# Fitting a helical minibinder to ribosomal protein uS9

A surface that mixes acidic, basic and nonpolar side chains poses a chemical problem: a binder must cover the greasy patches without stranding nearby charges from water or partners. Here that surface was largely helical and belonged to the small ribosomal subunit protein uS9 from Euryarchaeota. All structures and binding outcomes below were computed, not measured.

Target sequence: MKTVQTTGKRKTAVARATVKKGSGNIYINNRALDTFEPELARLKIKEPIRLAGDVTEEIDIEVNVSGGGYMGQADASRTAIAKGLIEWTEDEELYKKFKEYDESLTKSDMRRKESKKPGGRGARKKRQKSYR

Starting binder, 88 residues: DPARSREVLRLQKETLREVINEIERVASRENRSGVLSDRNLREFKRELAEQRRAVARLKLGEYRPVSDYLDGLVRRLDAIVAEYERRQ

The predicted pose of the binder on its target:
């Protein structure tokens, strides 16, 4: 059974989203999204779901989030869900849609990906015997 | 891509309208009760800043009427937050 797990962070809030085949149920800390308070925070979490559209009716999303206040948790959950949807669908158009709507939806936890590759340009003279 | 941009703009509009409605609802309720919250003011200001930034980042060339509408919504939200702060 396919499952996808992703993470999102906002200040001290950390969220992990699990996406799996389902019927459109979304849970935050084992409670339905509709019960997440306050509504302003809930609206923020709903953004990636609305952007993804109909595909969300065929999956379930479970979010475990801790740390921060409710708006920080909403931001973290929002990012985790967006990344989970991108991985689940493997849909480049959805990724572009998220980026165009709000680039923060696709941000990772501040880790640089495109830093210099090890071995791309090692020591100028020679390297350790090991291959990179 | 025009279709993607139109959909993004539609969602931004819907989101901003719902944010406005929710903040206005909370502000009205607290005004009736006479109990205004520093925490709510802080969160409203954060949300206003986020929405202002979101609208400013949108590249809206041929969608200028939508851009003007969104700017109007941001100004409406700003007014609601300012009134709430004044009543603190």
């Amino acid at each position: 059974m396919k499952t996808v797990q992703t993470t999102g962070k906002r200040k001290t809030a950390v969220a992990r989203a699990t996406v799996k085949k389902g019927s459109g149920n979304i849970y935050i800390n084992n409670r339905a999204l509709d019960t997440f308070e306050p509504e302003l925070a809930r609206l923020k979490i709903k953004e990636p779901i609305r952007l993804a559209g109909d595909v969300t009716e065929e999956i379930d999303i479970e979010v475990n989030v801790s740390g921060g206040g409710y708006m920080g948790q909403a931001d973290a959950s929002r990012t985790a869900i967006a990344k989970g949807l991108i991985e689940w669908t493997e849909d480049e158009e959805l990724y572009k849609k998220f980026k165009e709507y709000d680039e923060s939806l696709t941000k990772s936890d501040m880790r640089r990906k495109e830093s210099k590759k090890p071995g791309g340009r090692g020591a100028r003279k020679k390297r350790q015997k090991s291959y990179r | 891509d025009p279709a993607r941009s139109r959909e993004v703009l539609r969602l931004q509009k819907e989101t901003l309208r719902e944010v406005i409605n929710e903040i206005e609802r909370v502000a009205s309720r607290e005004n009736r009760s006479g109990v205004l919250s520093d925490r709510n003011l802080r969160e409203f200001k954060r949300e206003l800043a986020e929405q202002r930034r979101a609208v400013a980042r949108l590249k809206l060339g041929e969608y200028r009427p939508v851009s003007d509408y969104l700017d109007g919504l941001v100004r409406r939200l700003d007014a609601i937050v300012a009134e709430y702060e004044r009543r603190q």

Each design was made from the best so far, the incumbent, and compared with it.

## Helix 1 and its neighbors

The first design carried E22M. Binder E22 had rested against the target's E39 and L40, despite sharing a charge with E39. The variant was predicted to bind less strongly than the incumbent. Methionine only grazed target L43, the pose shifted, and the binder's E7–K97 salt bridge with the target was lost. Any relief from repulsion was apparently outweighed by poorer packing.

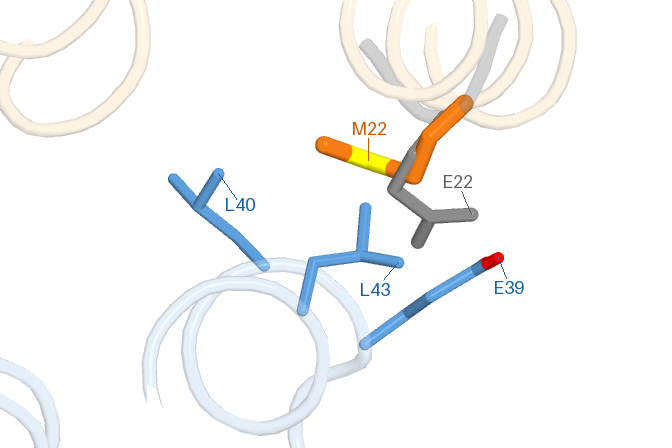
E22M beside target E39, L40 and L43, with the old side chain gray, the new one orange and target residues blue. Only one of the repeated predictions is pictured each time, with dashes for its possible hydrogen bonds; some don't hold up in repeat predictions, and the text doesn't count them.

Binder E7, which lay against target K97 and formed that salt bridge, was next changed by E7Y. With tyrosine in the sequence, predicted affinity was about the same. The ring touched target L51 and K97 and hydrogen-bonded to the backbone of R50 and L51, plausibly compensating for the lost ion pair.

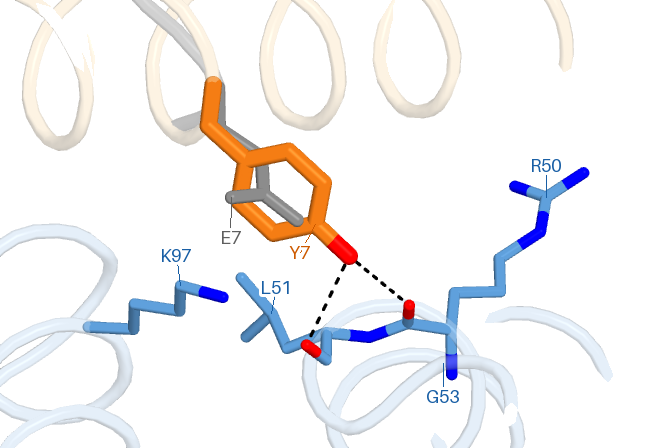
E7Y with target R50, L51 and K97.

R4K altered a binder arginine that bridged to target E93 and E100 and lay along K96 and K97. This binder was likely far looser, by the prediction, and no reliable pose emerged. Lysine keeps the charge, so arginine's reach and broad hydrogen-bonding group probably mattered.

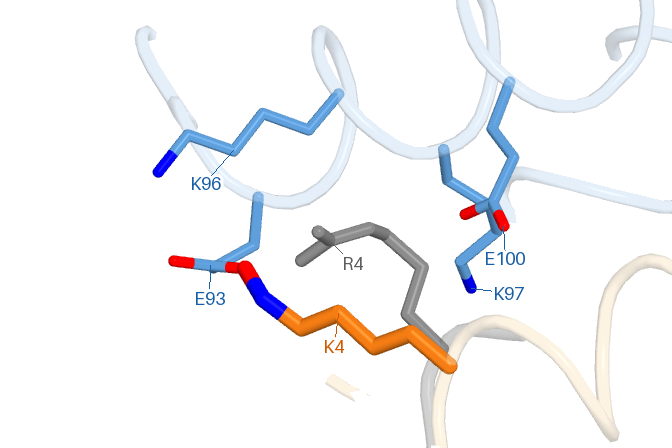
R4K among target E93, K96, K97 and E100.

In helix 2, E43W replaced a binder glutamate that touched target Y70 and M71. Once it was introduced, the modelled interaction weakened. Tryptophan kept those neighbors and reached target L40 and A41 as well, so the added contacts did not explain the decline.

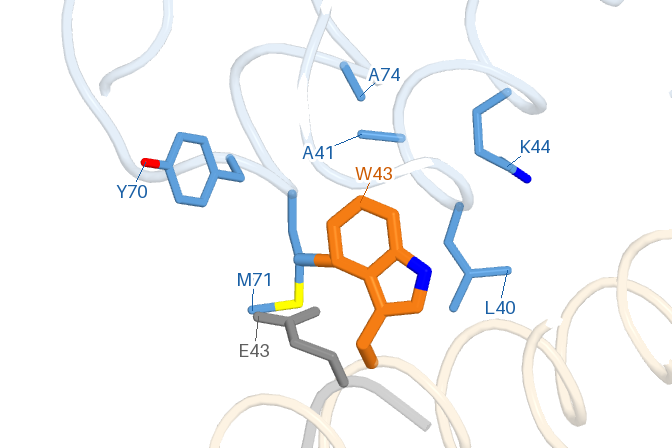
E43W near target L40, A41, Y70 and M71.

S5H changed the helix 1 serine that hydrogen-bonded to target E100. The variant brought no clear gain or loss in expected binding. Histidine preserved the bond and added some packing on E100, suggesting that either donor would serve.

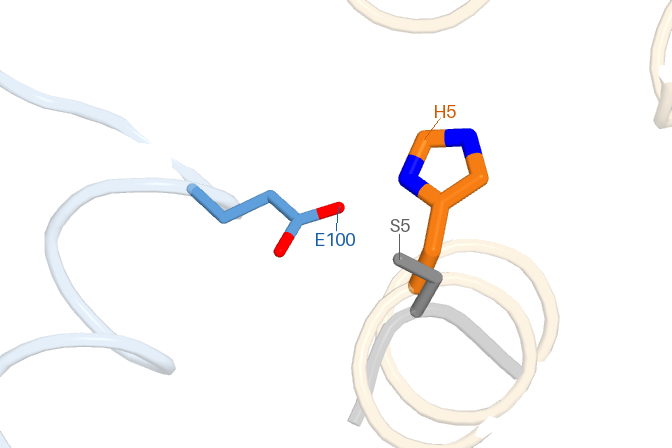
S5H beside target E100.

V26L and Y63F were made together, in binder helices 1 and 3, where neither residue had steady contact with the target. The computed effect on binding was strongly unfavorable. Neither replacement engaged the target, although binder E14 gained a salt bridge with target R50. The contacts offered no explanation, and neither substitution could be singled out.

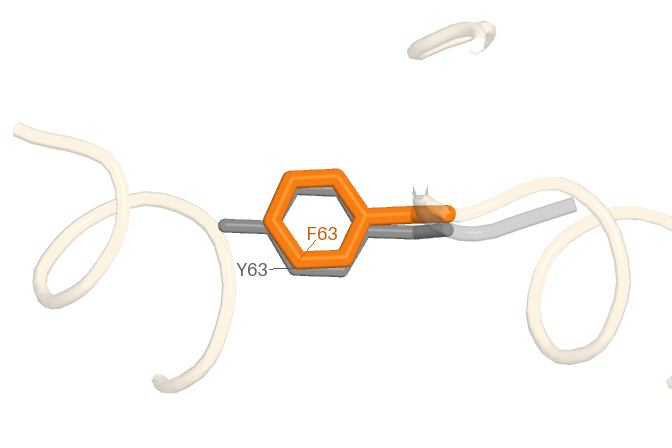
The binder's Y63F substitution, with no target residue close enough to be drawn.

## Around target Y101 and L40

Q12I replaced a helix 1 glutamine that leaned on target Y101. This variant was predicted to bind far less strongly than the incumbent, and it could not be placed with confidence. A branched, nonpolar side chain may have fitted poorly where a flexible, polar one had lain.

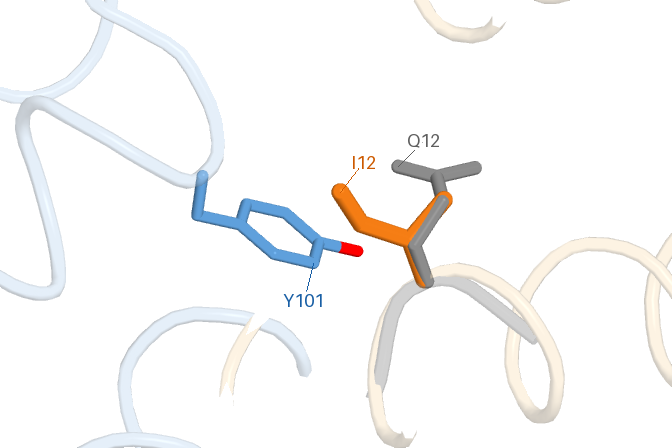
Q12I next to target Y101.

E22K reversed the charge of the binder glutamate beside target E39 and L40. With lysine present, expected affinity was far lower, and the pose was uncertain. Attraction to E39 might have seemed assured, but both substitutions here suggested that glutamate suited the position for reasons beyond that one charge pairing.

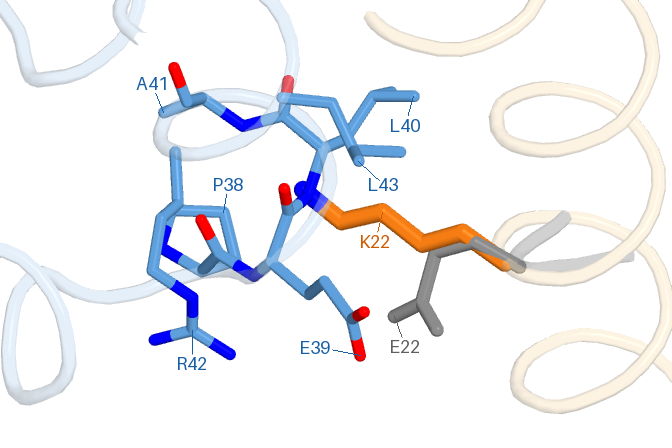
E22K laid onto the incumbent's pose, near target E39, L40, R42 and L43.

The next design combined N40D and E43Y in helix 2. Binder N40 had no steady target contact, while E43 touched target Y70 and M71. The prediction was a much looser binder. D40 stayed out of contact, and Y43 added packing on target L40. The result echoed E43W, hinting that aromatic rings were unwelcome there, though the pairing prevented a firm assignment.

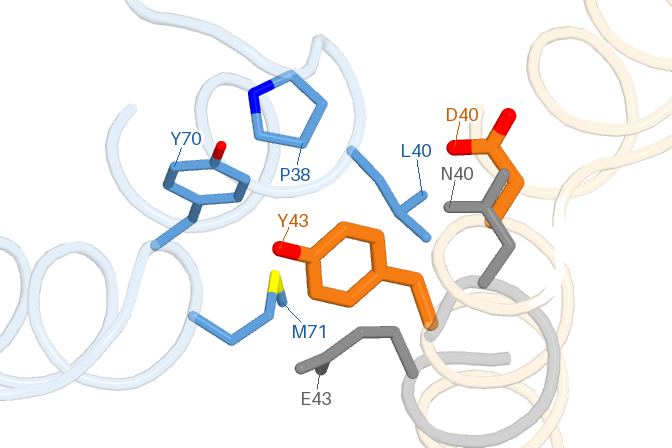
E43Y and N40D, with target P38, L40, Y70 and M71.

S5Y and R57E changed the binder's hydrogen-bond donor to target E100 and its salt-bridge partner for D102. Once both were introduced, the modelled interaction weakened greatly, leaving no dependable pose. A glutamate facing D102 could have been repelled, but the bulk of tyrosine might also have contributed.

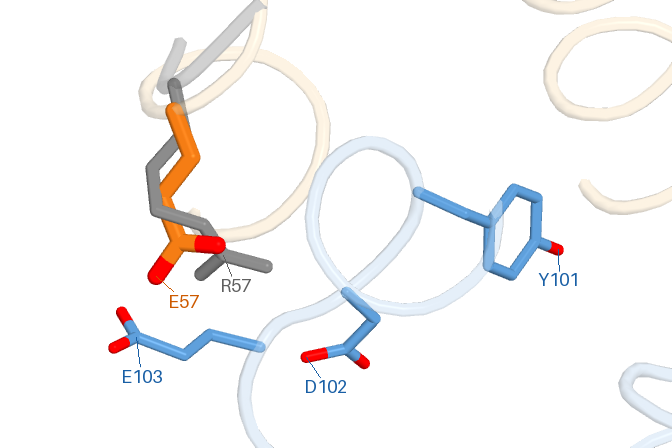
R57E laid onto the incumbent's pose, beside target Y101, D102 and E103.

Q12H and R39F replaced binder residues lying against target Y101 and Y70, respectively. The variant was dropped, with predicted binding far worse. Both contacts survived, and H12 added a hydrogen bond to the Y101 backbone, so the contacts left this loss unexplained.

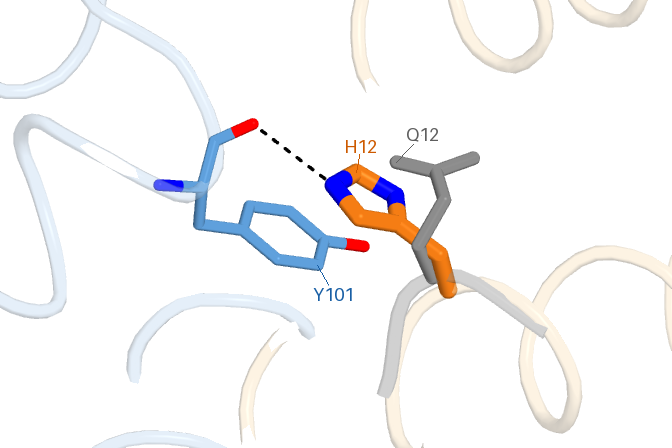
Q12H beside target Y101.

V8F enlarged a helix 1 valine nestled among target K97, E100 and Y101. Its computed effect was strongly unfavorable, and no trustworthy pose was found. The ring was probably too large for the space that valine filled.

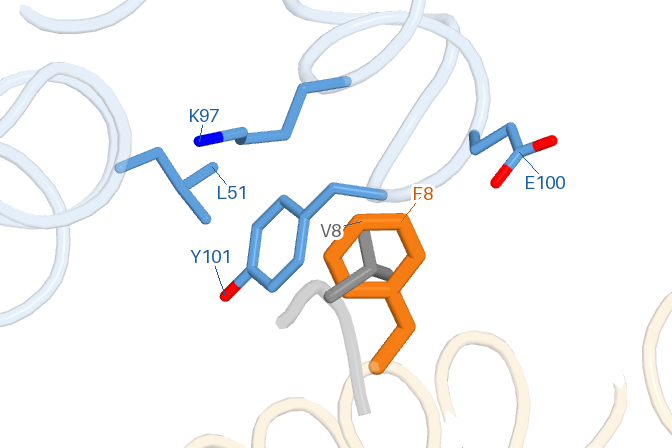
V8F among target L51, K97, E100 and Y101.

## The flanks of helix 1

L58I altered a binder loop residue that only brushed target E100. The variant was predicted to bind less strongly than the incumbent. Isoleucine made no steady contact, while binder Q12 gained a hydrogen bond to the target's Y101 backbone. Branching nearer the main chain may have disturbed the loop, though the contacts said little.

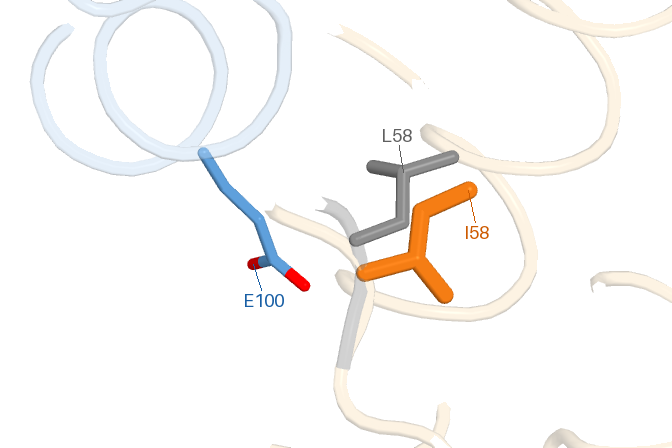
L58I near target E100.

E7L returned to the binder glutamate that paired with target K97. With leucine in place, expected affinity was lower. Packing on K97 remained, but the salt bridge was gone. Unlike tyrosine, leucine offered no hydrogen bonds in exchange, which likely explained the difference.

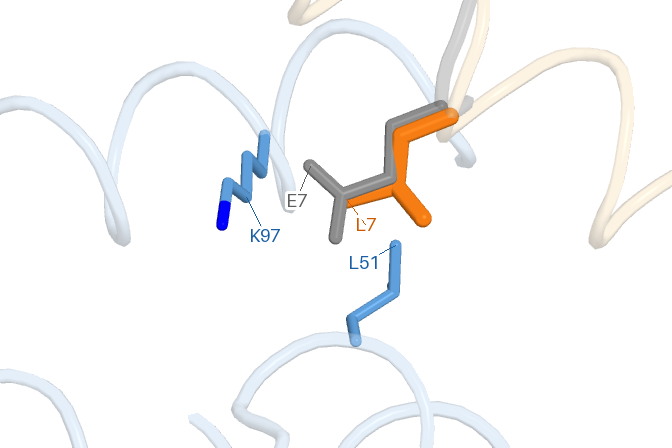
E7L with target L51 and K97.

S67Y changed a helix 3 serine that had no steady target contact. The modelled binder was likely far tighter, and it became the incumbent. Y67 settled against target K44 and E47, and the pose shifted. Binder Y63 now hydrogen-bonded to target E47 and Y101, and binder Q12 to the Y101 backbone. Binder E7, V19 and R39 gave up their packing on target K97, L40 and Y70, respectively. The ring seemed to have recruited helix 3 into the interface, more than repaying those losses.

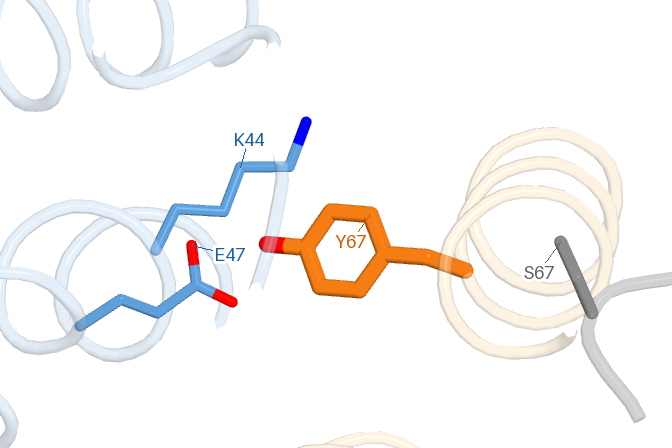
S67Y with target K44 and E47, the earlier binder laid onto the variant's pose.

## Helices 1 and 3 across the target face

With S67Y retained, V8Q and R25L were made in helix 1. Binder V8 sat among target K97, E100 and Y101, while R25 had no steady contact. Once these were introduced, the predicted interaction weakened sharply and the pose became uncertain. Together with V8F, this suggested a need for a compact nonpolar residue at position 8, although R25L could have shared responsibility.

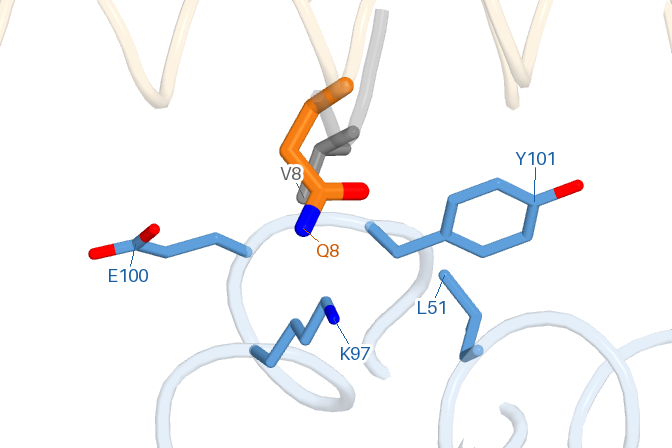
V8Q among target L51, K97, E100 and Y101.

V19W and Y63G came next. Binder V19 touched target L43, while Y63 lay on target Y101 and D102 and hydrogen-bonded to E47 and Y101. The variant was dropped for much worse computed binding. W19 reached target L43, K44 and M71, but G63 touched nothing steadily. Binder T15 lost its bond to target Y101, and Y67 its packing on K44. Crowding by tryptophan, loss of the ring or a helix loosened by glycine could each have contributed.

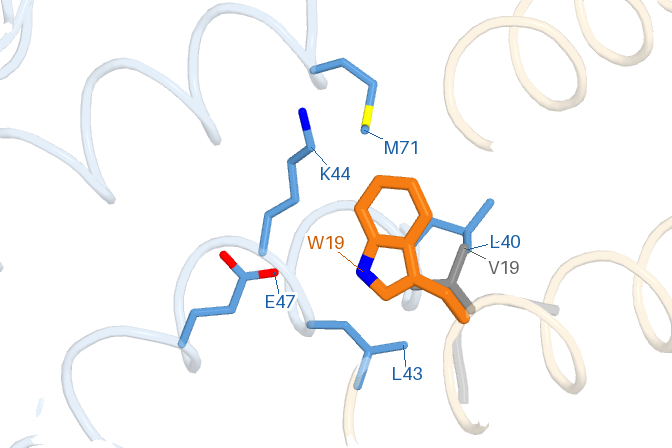
V19W with target L40, L43, K44, E47 and M71.

N40D and Y63F were then paired. Binder N40 still lacked steady contact, whereas Y63 both packed and hydrogen-bonded. The predicted effect was favorable, and this design became the incumbent. D40 remained out of contact. F63 kept the packing on target Y101 and D102 without the hydrogen bonds, and binder Y67 now bonded to target E47. Binder R64 lost a bond to target S104 and approached the like-charged K44. Y67 may have taken over the lost hydroxyl's role at E47, but neither substitution was isolated. Each had appeared in a much poorer design, with a different partner and before S67Y, so context evidently mattered.

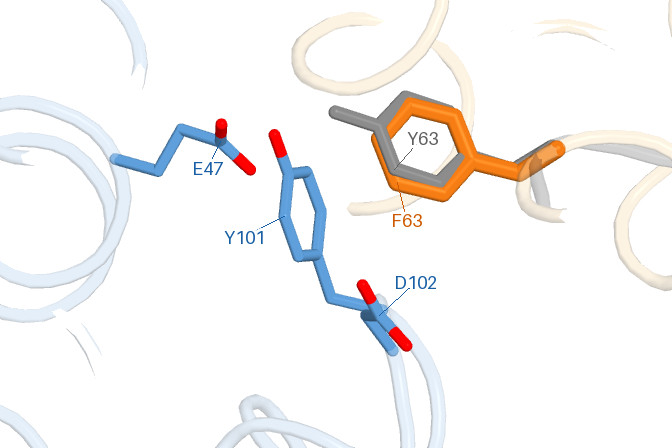
Y63F with target E47, Y101 and D102.

## What the target favors

The best design carried N40D, Y63F and S67Y. It had a confidently modelled interface and was predicted to bind far better than the starting binder.

Final sequence: DPARSREVLRLQKETLREVINEIERVASRENRSGVLSDRDLREFKRELAEQRRAVARLKLGEFRPVYDYLDGLVRRLDAIVAEYERRQ

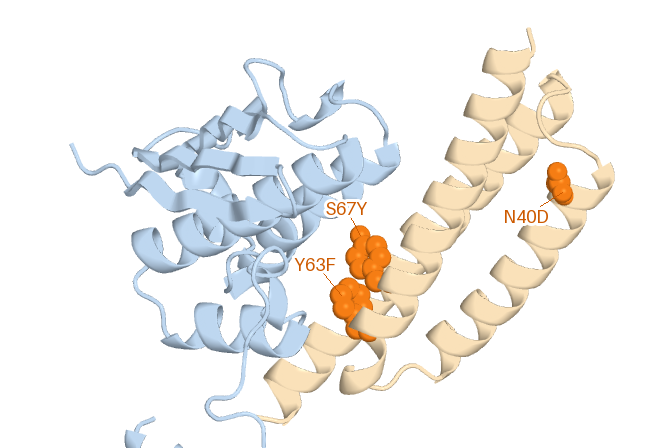
The final complex, with the target pale blue, the binder pale orange and side chains that differ from the start as orange spheres.

The predictions favored a binder that gripped with helices 1 and 3. On helix 1, they favored arginine at position 4 for target E93 and E100, a hydrogen-bond donor at 5, compact valine at 8 and glutamine at 12 against target Y101. Glutamate was preferred at 22, despite target E39. Binder L11, T15 and E18 completed that face through packing, a hydrogen bond to target Y101 and a salt bridge with R50.

On helix 3, the clearest predicted gain came from tyrosine at 67, against target K44 and E47. An aromatic ring at 63 covered target Y101 and D102, while binder R64 and D71 formed salt bridges with target D102 and K44, respectively.

The predictions argued against lysine at binder position 4, leucine at 7, bulk at 8, isoleucine at 12 or 58, methionine or lysine at 22, and tryptophan at 43. Extra contacts or a seemingly better charge match were not enough on their own.